# Interface mutations in a minibinder against a Mycobacteriales glyoxalase

The starting design is a 75-residue minibinder that lays three strands and a helix against its target, a glyoxalase from Mycobacteriales. Every structure and binding effect described here is computed, not measured.

Target sequence: MKLSRITIYTPAPVLQYAADSYAALLGAASVTGEDERGQLVEVTDADGFTIELRPVQLGPSEAITVTRLEFRGPDAEAAAERLHDETGGVQRHLYGGHWDTISGNTVRMIGPGQDVDPVERTRISAAIRRGELEQELERMNKSTR

Starting binder sequence: SDLNLKVKLKTYNYKENGKDWLLVWIFVDVKSKDGKLKFKFDAFVQVPANTSKEKIEKLVEKAIEDKIDFYLFGF

Co-folded model of the target and the binder:
């Protein structure tokens, strides 16, 4: 079984911004269309996976959707570069790979060998919860040089 | 343990399904005190257009806090 399509309901004022960002992420063109439900934008990658964007009213802000899309594989680094060229917002993630957000949705792009070890991740997050963020960042920078 | 935030807001008044809405599009630039941790994100607050400024400000603050917590701890 393979995921072939997801529909992301996006506030109408930002629909095209989201479409451009997902097009950059997937290395594909966006295609604007219309069907019986109204306007949509589709972004389909080379493997046939489609992100479909449709306008929607979101509910009250306490229902702010925090969707995380996690992309893994050998193309993740190139996808991060394309997305960064579009958004300027891609950064290395504290726990490995790259991070951005697209219209409020989290996107992780994780290439081979880019994960932080789960034990190390737990240690880092615990230190941050204790208020030791600066100490931990200093330790991690020395470790990665 | 302090993060420095630079926040920008864009607002859109629009009609959808016969109702007036306000979309607040939030852009945040996050930096640690020493600059070693940096990331950016966007978020939304969408409310009825007549929502009070006080409620909107609290929702924006919560949206920012939730996204930062999600970055730091959401695995």
């Amino acid at each position: 079984m393979k995921l072939s399509r997801i529909t992301i309901y996006t506030p109408a004022p930002v629909l095209q911004y989201a479409a451009d960002s997902y097009a950059a992420l997937l290395g594909a063109a966006s295609v604007t269309g219309e069907d019986e439900r109204g306007q949509l934008v589709e972004v389909t990658d080379a493997d046939g996976f489609t992100i479909e964007l449709r306008p929607v009213q979101l509910g009250p802000s306490e229902a702010i959707t925090v969707t995380r899309l996690e992309f893994r594989g050998p193309d993740a680094e190139a996808a991060a570069e394309r997305l960064h060229d579009e958004t300027g917002g891609v950064q290395r993630h504290l726990y490995g790979g790259h991070w951005d957000t697209i219209s409020g949705n989290t996107v992780r792009m994780i290439g081979p060998g880019q994960d932080v070890d789960p034990v190390e991740r737990t240690r880092i997050s615990a230190a941050i919860r204790r208020g030791e963020l600066e100490q931990e960042l200093e330790r991690m920078n020395k470790s990665t040089r | 343990s302090d993060l420095n935030l630079k926040v920008k807001l864009k607002t859109y008044n629009y009609k959808e399904n016969g109702k007036d809405w306000l979309l607040v599009w939030i852009f945040v630039d996050v930096k640690s005190k020493d600059g070693k941790l940096k990331f950016k994100f966007d978020a939304f607050v969408q409310v009825p257009a007549n929502t009070s400024k006080e409620k909107i400000e609290k929702l924006v603050e919560k949206a920012i806090e939730d996204k930062i917590d999600f970055y730091l701890f959401g695995f």

The binder's first two strands cover target Pro11, Pro13, Val14 and Tyr17. Its third strand runs past target Trp99, Thr101 and Ser103, while its helix stretches from target Glu62 toward Arg68 and His93. The binder's last residues rest on the target helix bearing Ser125 and Ile128.

All mutations are in the binder. Each mutant is built on and compared with the current lead, the best design so far.

## Valine 45 to tyrosine, alanine 63 to methionine

Val45, on the third strand, and Ala63, on the helix, both graze target Ile64. With the two enlarged, predicted binding is far weaker. Tyr45 only brushes target Ala63, Met63 finds no steady partner, and binder Asp42 loses its hydrogen bond to target Gly104. The extra bulk may unseat the strand.

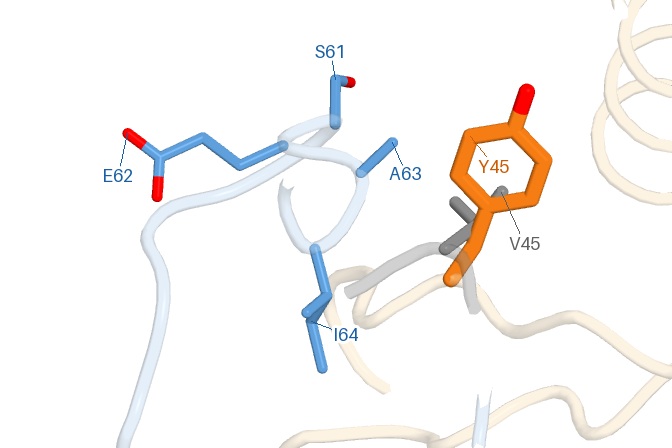
Valine 45 to tyrosine near target Ser61 to Ile64, with the old side chain gray, the new one orange and target residues blue. Only one of the repeated predictions is pictured each time, with dashes for its possible hydrogen bonds; the description keeps to bonds found in a majority of the models.

## Tyrosine 71 to tryptophan, leucine 72 to alanine

In the helix, Tyr71 lies against target His93, Leu94 and Trp99, hydrogen-bonding to the first two. Leu72 touches target Ile128 and bonds through its backbone to target Tyr95. The pair is predicted to diminish binding sharply, and the mutant cannot be placed reliably. A larger ring and a shortened neighbor may spoil a close fit, though either could be responsible.

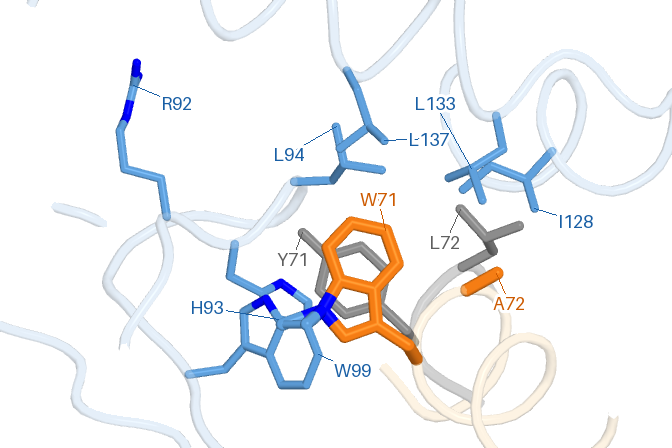
Tyrosine 71 to tryptophan and leucine 72 to alanine, with target His93, Leu94, Trp99 and Ile128.

## Phenylalanine 41 to serine, glycine 74 to histidine

Phe41, on the third strand, rests on target Trp99 and Thr101. Gly74, in the tail, makes a backbone hydrogen bond to target Arg68. Predicted binding is about the same. Ser41 still reaches target Trp99 and His74 merely skims the surface, suggesting that neither the ring nor the glycine is essential.

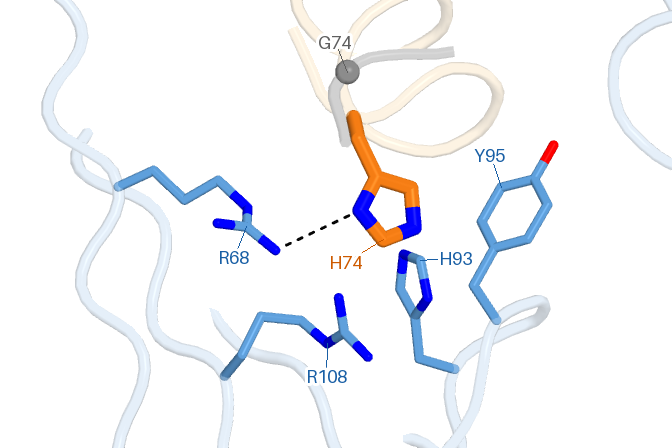
Glycine 74 to histidine, with target Arg68, His93, Tyr95 and Arg108.

## Phenylalanine 73 to glutamine, phenylalanine 75 to tryptophan

Phe73 ends the helix against target Ser125, Ile128 and Arg129, and the terminal Phe75 touches target Tyr95, Arg121 and Ser125. By the model, this mutant is about as likely to bind. Gln73 makes a backbone hydrogen bond to target Arg121, while Trp75 moves to target Arg68 and Trp99. The tail seems able to trade one set of contacts for another.

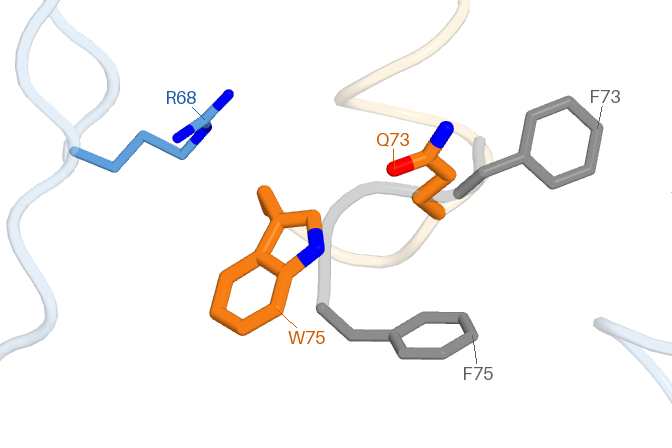
Phenylalanine 73 to glutamine and phenylalanine 75 to tryptophan near target Arg68, with the old binder laid onto the new pose.

## Phenylalanine 73 to tyrosine, phenylalanine 75 to leucine

The same two rings, which share target Ser125, now become a phenol and a branched aliphatic chain. Predicted binding hardly moves. Tyr73 keeps the old ring's partners, and Leu75 gives up its predecessor's packing for a backbone hydrogen bond to target Arg68. The last residue apparently need not be aromatic.

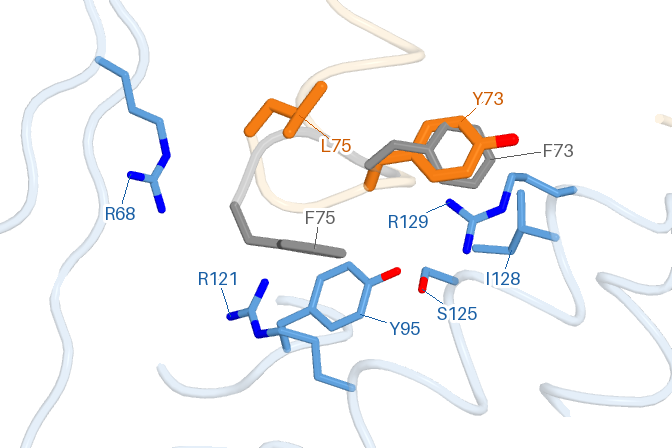
Phenylalanine 73 to tyrosine and phenylalanine 75 to leucine, with target Arg68, Ser125, Ile128 and Arg129.

## Lysine 36 to leucine, phenylalanine 70 to aspartate

Lys36, in a loop, touches target Leu137. Phe70, in the helix, lies on target Val66, Arg68 and Thr106. These mutations are predicted to boost binding, and the mutant replaces the starting design as the current lead.

Asp70 forms a salt bridge with target Arg68 and a hydrogen bond with target Thr106, while Leu36 meets target Leu137 and Asn141. A carboxylate plausibly suits the charged, polar site better than a ring does, but the added hydrophobic packing in the loop may also contribute.

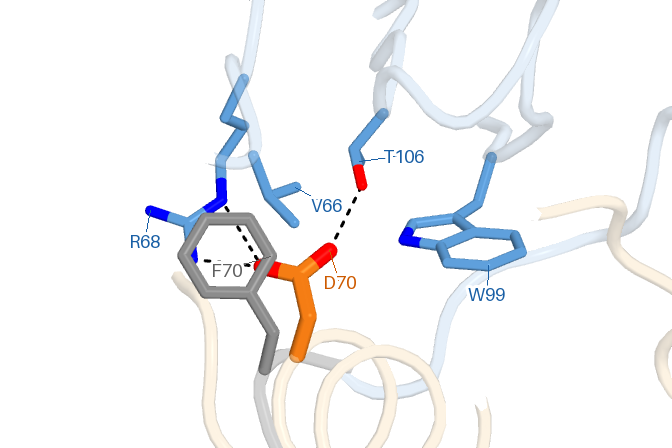
Phenylalanine 70 to aspartate, with target Val66, Arg68, Trp99 and Thr106.

## Leucine 37 to tyrosine, tyrosine 71 to leucine

Leu37, on the third strand, contacts target Leu137. Tyr71 sits among target His93, Leu94 and Trp99, and in this lead bonds to the backbone of target Arg92. The mutant is expected to be a much weaker binder.

Leu71 loses the bond to target Arg92 and the packing against His93 and Leu94. Tyr37 spreads over target Leu137, Met140 and Asn141, while binder Leu36 loses its hold there. Removing the phenol at 71 is a likely cause, although crowding at 37 could matter too.

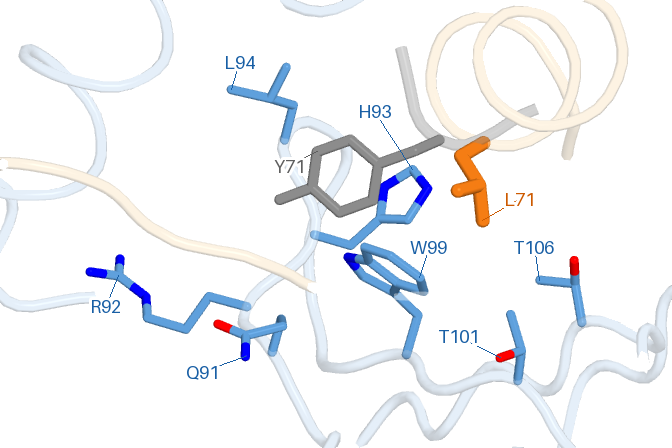
Tyrosine 71 to leucine, with target Arg92, His93, Leu94 and Trp99.

## Phenylalanine 41 to valine, phenylalanine 75 to tryptophan

Phe41 covers target Trp99 and Thr101, and Phe75 meets target Tyr95, Arg121 and Ser125. Predicted binding is weaker. Val41 retains only target Trp99, while Trp75 settles among target Arg68, His93, Trp99 and Arg108. Earlier mutants tolerate both Ser41 and Trp75, so the contacts offer no clear explanation.

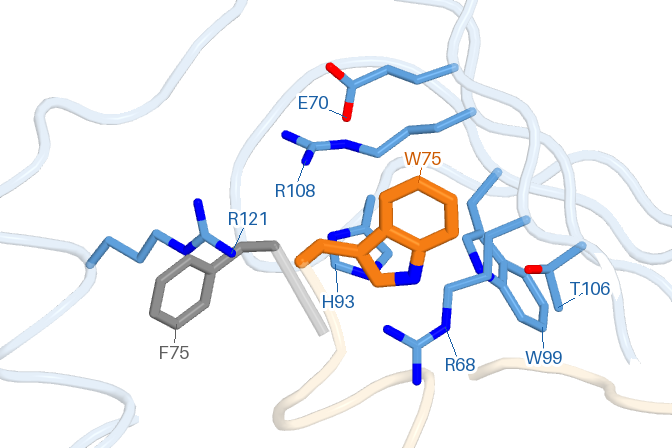
Phenylalanine 75 to tryptophan, with target Arg68, His93, Trp99, Arg108 and Arg121.

## Phenylalanine 44 to leucine, aspartate 70 to glutamate

Phe44, on the third strand, touches target Pro11 and Ser103, while Asp70 pairs with target Arg68 and Thr106. By the model, the mutant is more likely to bind, and it becomes the current lead.

Leu44 keeps both partners, adds target Val14 and forms a backbone-to-backbone hydrogen bond with target Thr65. Glu70 still bonds to target Thr106 and lies against Arg68, without the salt bridge. A smaller residue at 44 may let the strand settle closer, though this pair does not separate the two effects.

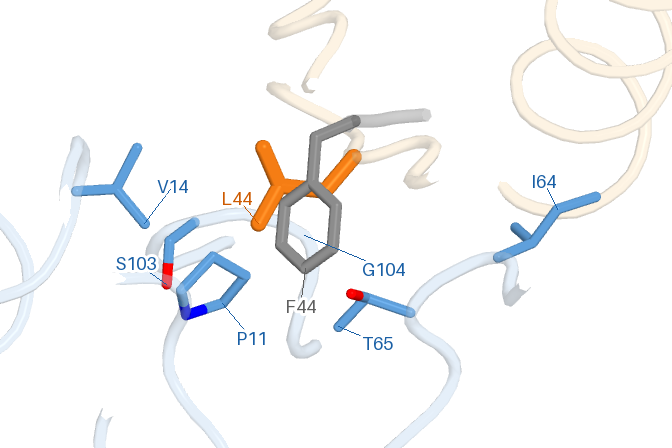
Phenylalanine 44 to leucine, with target Pro11, Val14, Thr65 and Ser103.

## Lysine 55 to glutamate, phenylalanine 73 to leucine

Lys55, early in the helix, forms a salt bridge with target Glu62, and Phe73 leans on target Ser125, Ile128 and Arg129. Predicted binding is essentially unchanged. Glu55 has no lasting contact, and Leu73 keeps target Ile128 and Arg129. The salt bridge appears dispensable, as does the bond from binder Leu44 to target Thr65, which also disappears.

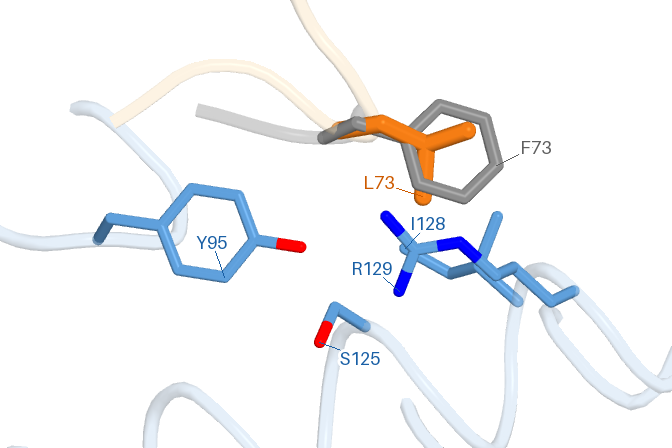
Phenylalanine 73 to leucine, with target Tyr95, Ser125, Ile128 and Arg129.

## Aspartate 42 to tyrosine, tyrosine 71 to glutamate

Asp42, on the third strand, hydrogen-bonds to target Thr101 and to the backbone of target Ser103 and Gly104. Tyr71 occupies its site by target His93 and Trp99. This mutant is far less likely to bind, by the model, and has no dependable pose. Putting a ring in a compact polar site and a charge in an aromatic one probably disrupts both.

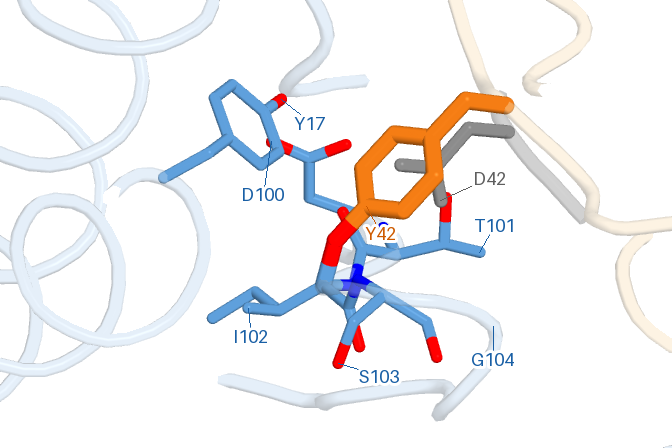
Aspartate 42 to tyrosine, with target Tyr17, Thr101, Ser103 and Gly104.

## Alanine 43 to threonine, lysine 62 to tyrosine

Ala43, on the third strand, just reaches target Gly104, and Lys62, in the helix, rests on target Ile64. The mutant is expected to be a comparable binder. Thr43 stays at the margin and Tyr62 makes no steady contact, so neither position seems to bear much load.

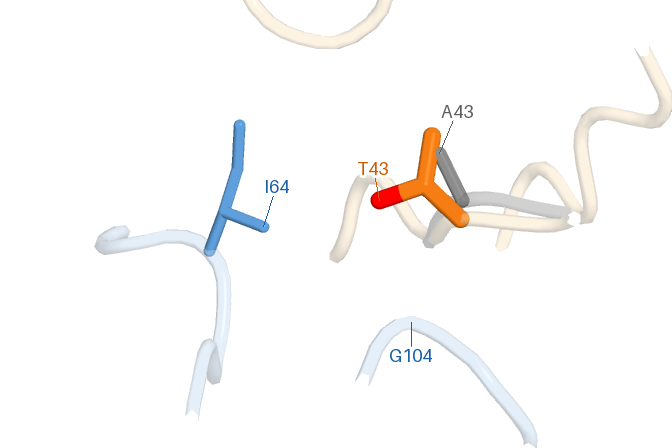
Alanine 43 to threonine, with target Ile64 and Gly104.

## Tryptophan 21 to tyrosine, glutamate 70 to aspartate

Trp21, on the second strand, touches target Ser61, and Glu70 meets target Arg68 and Thr106. Predicted binding stays level, so the lead keeps Glu70. Tyr21 holds the same partner, and Asp70 restores the salt bridge. The two acids look interchangeable, which hints that the earlier gain alongside Glu70 comes from position 44.

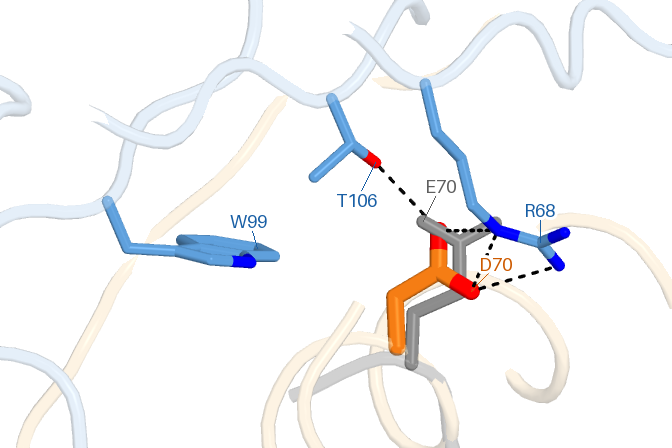
Glutamate 70 to aspartate, with target Arg68, Trp99 and Thr106.

## Lysine 38 to glutamate, leucine 59 to phenylalanine

Lys38, on the third strand, grazes target Gln91, and Leu59, in the helix, contacts target Ile64. The mutations are predicted to leave binding much as it is. Glu38 remains peripheral and Phe59 has no stable partner, again suggesting that individual helix contacts with target Ile64 matter little.

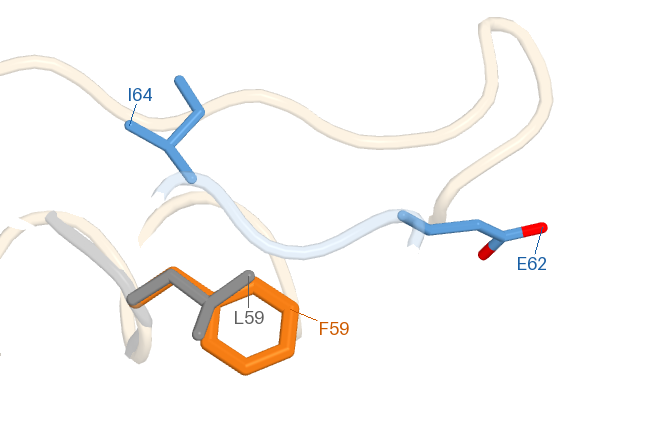
Leucine 59 to phenylalanine, with target Glu62 and Ile64.

## Aspartate 42 to tyrosine, glutamine 46 to isoleucine

Asp42 ties together target Thr101, Ser103 and Gly104. Farther along the strand, Gln46 hydrogen-bonds to target Tyr9 and Gln57 and pairs with the backbone of target Ala63. Predicted binding is much weaker.

Tyr42 keeps its backbone bond to target Thr101 but loses the side-chain bond there and the link to Gly104. Ile46 meets target Pro11 and Leu58 but cannot replace glutamine's side-chain bonds. The new packing apparently fails to repay the lost polar contacts.

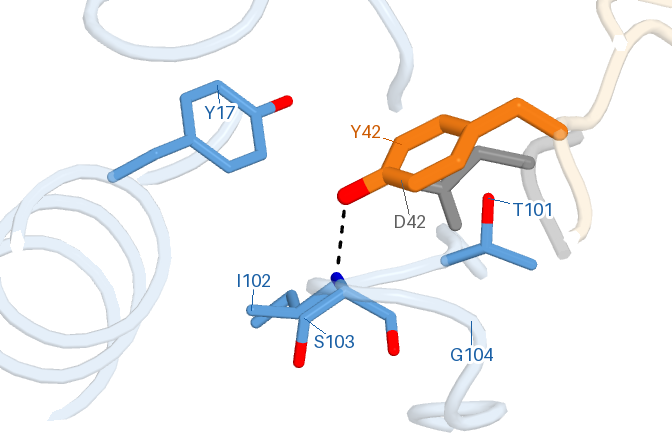
Aspartate 42 to tyrosine, with target Tyr17 and Thr101 to Gly104.

## Glutamate 16 to glutamine, aspartate 42 to histidine

Glu16, on the first strand, touches target Val56 and hydrogen-bonds to target Tyr9 and the Gln57 backbone. Asp42 holds the target loop at Ser103 and Gly104. The pair is predicted to diminish binding. Gln16 loses its bonds, and His42 reaches target Tyr17 but keeps only the backbone bond to Thr101. Either carboxylate may be missed as a hydrogen-bond acceptor.

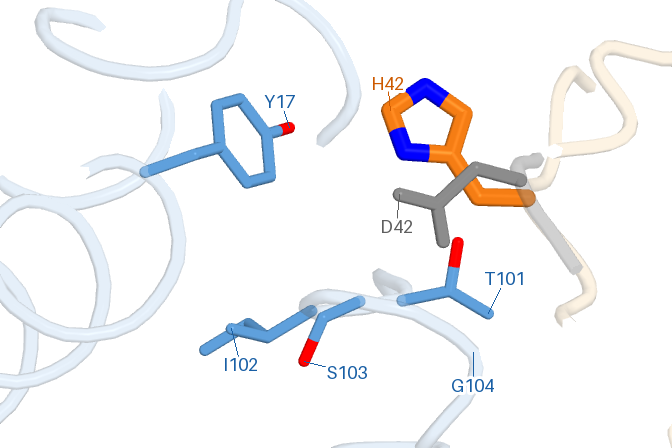
Aspartate 42 to histidine, with target Tyr17, Thr101, Ser103 and Gly104.

## Aspartate 42 to serine, glutamate 70 to asparagine

Asp42 bonds to target Thr101, Ser103 and Gly104, and Glu70 to target Thr106 beside Arg68. With both acids replaced, the mutant is expected to be a weaker binder. Ser42 keeps its bonds except that to target Ser103, while Asn70 touches target Arg68 but lets go of Thr106. Neutral polar groups seem to be only partial substitutes at one or both sites.

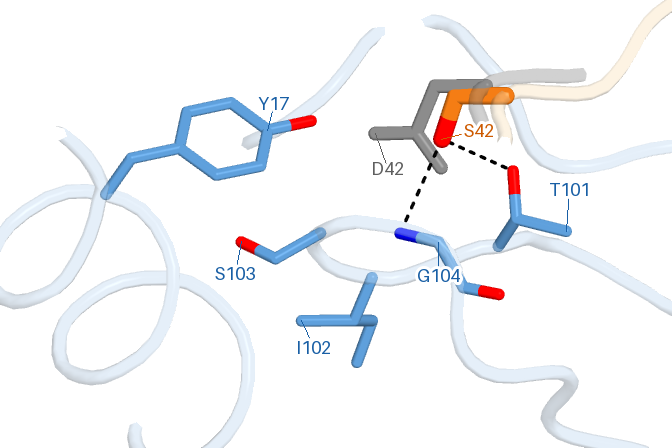
Aspartate 42 to serine, with target Thr101, Ser103 and Gly104.

## Leucine 3 to methionine, leucine 44 to alanine

Leu3, on the first strand, touches target Leu133. Leu44 contacts target Pro11, Val14 and Ser103 and pairs with the Thr65 backbone. Predicted binding is about equal. Met3 keeps its partner, while Ala44 retains only the backbone bond. Avoiding phenylalanine's bulk at 44 may therefore matter more than leucine's own packing.

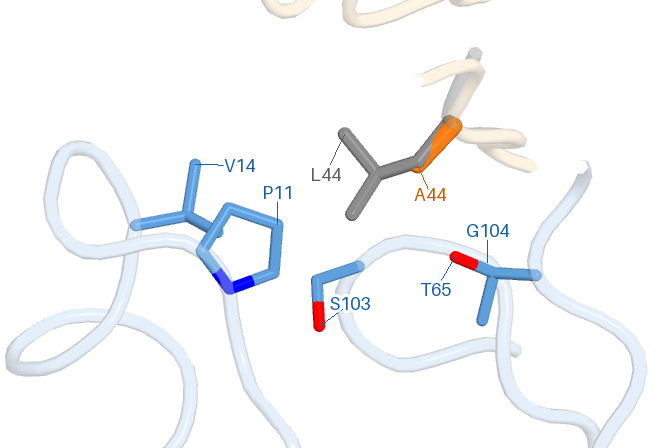
Leucine 44 to alanine, with target Pro11, Val14, Thr65 and Ser103.

## The final design and what the target wants

The best design carries lysine 36 to leucine, phenylalanine 44 to leucine and phenylalanine 70 to glutamate. Its predicted binding is far stronger than the starting design's, and its interface is modelled with confidence.

Final binder sequence: SDLNLKVKLKTYNYKENGKDWLLVWIFVDVKSKDGLLKFKFDALVQVPANTSKEKIEKLVEKAIEDKIDEYLFGF

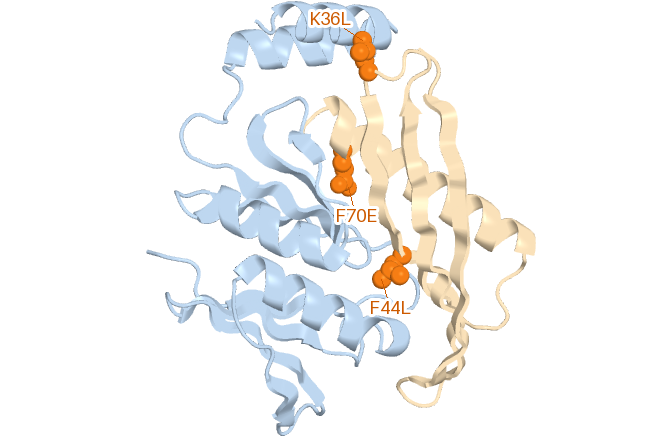
The final complex, with the target pale blue, the binder pale orange and side chains that differ from the start as orange spheres.

Because the mutations come in pairs, preferences at single positions are inferences. The predictions favor an interface carried by binder positions 42, 70 and 71: aspartate at 42 to hydrogen-bond with target Thr101, Ser103 and Gly104, either acid at 70 to face target Arg68 and Thr106, and tyrosine at 71 against target His93, Leu94 and Trp99. They also favor leucine or alanine over phenylalanine at binder position 44, and possibly leucine at 36. Binder Glu16 and Gln46 are worth keeping as polar partners for target Tyr9 and Gln57.

The binder's last three residues and its positions 38, 43, 55, 59 and 62 look more forgiving, although Trp75 combined with Val41 is disfavored. The predictions argue most strongly against replacing binder Tyr71, putting a bulky ring at 42, or enlarging 45 and 63 together beside target Ile64.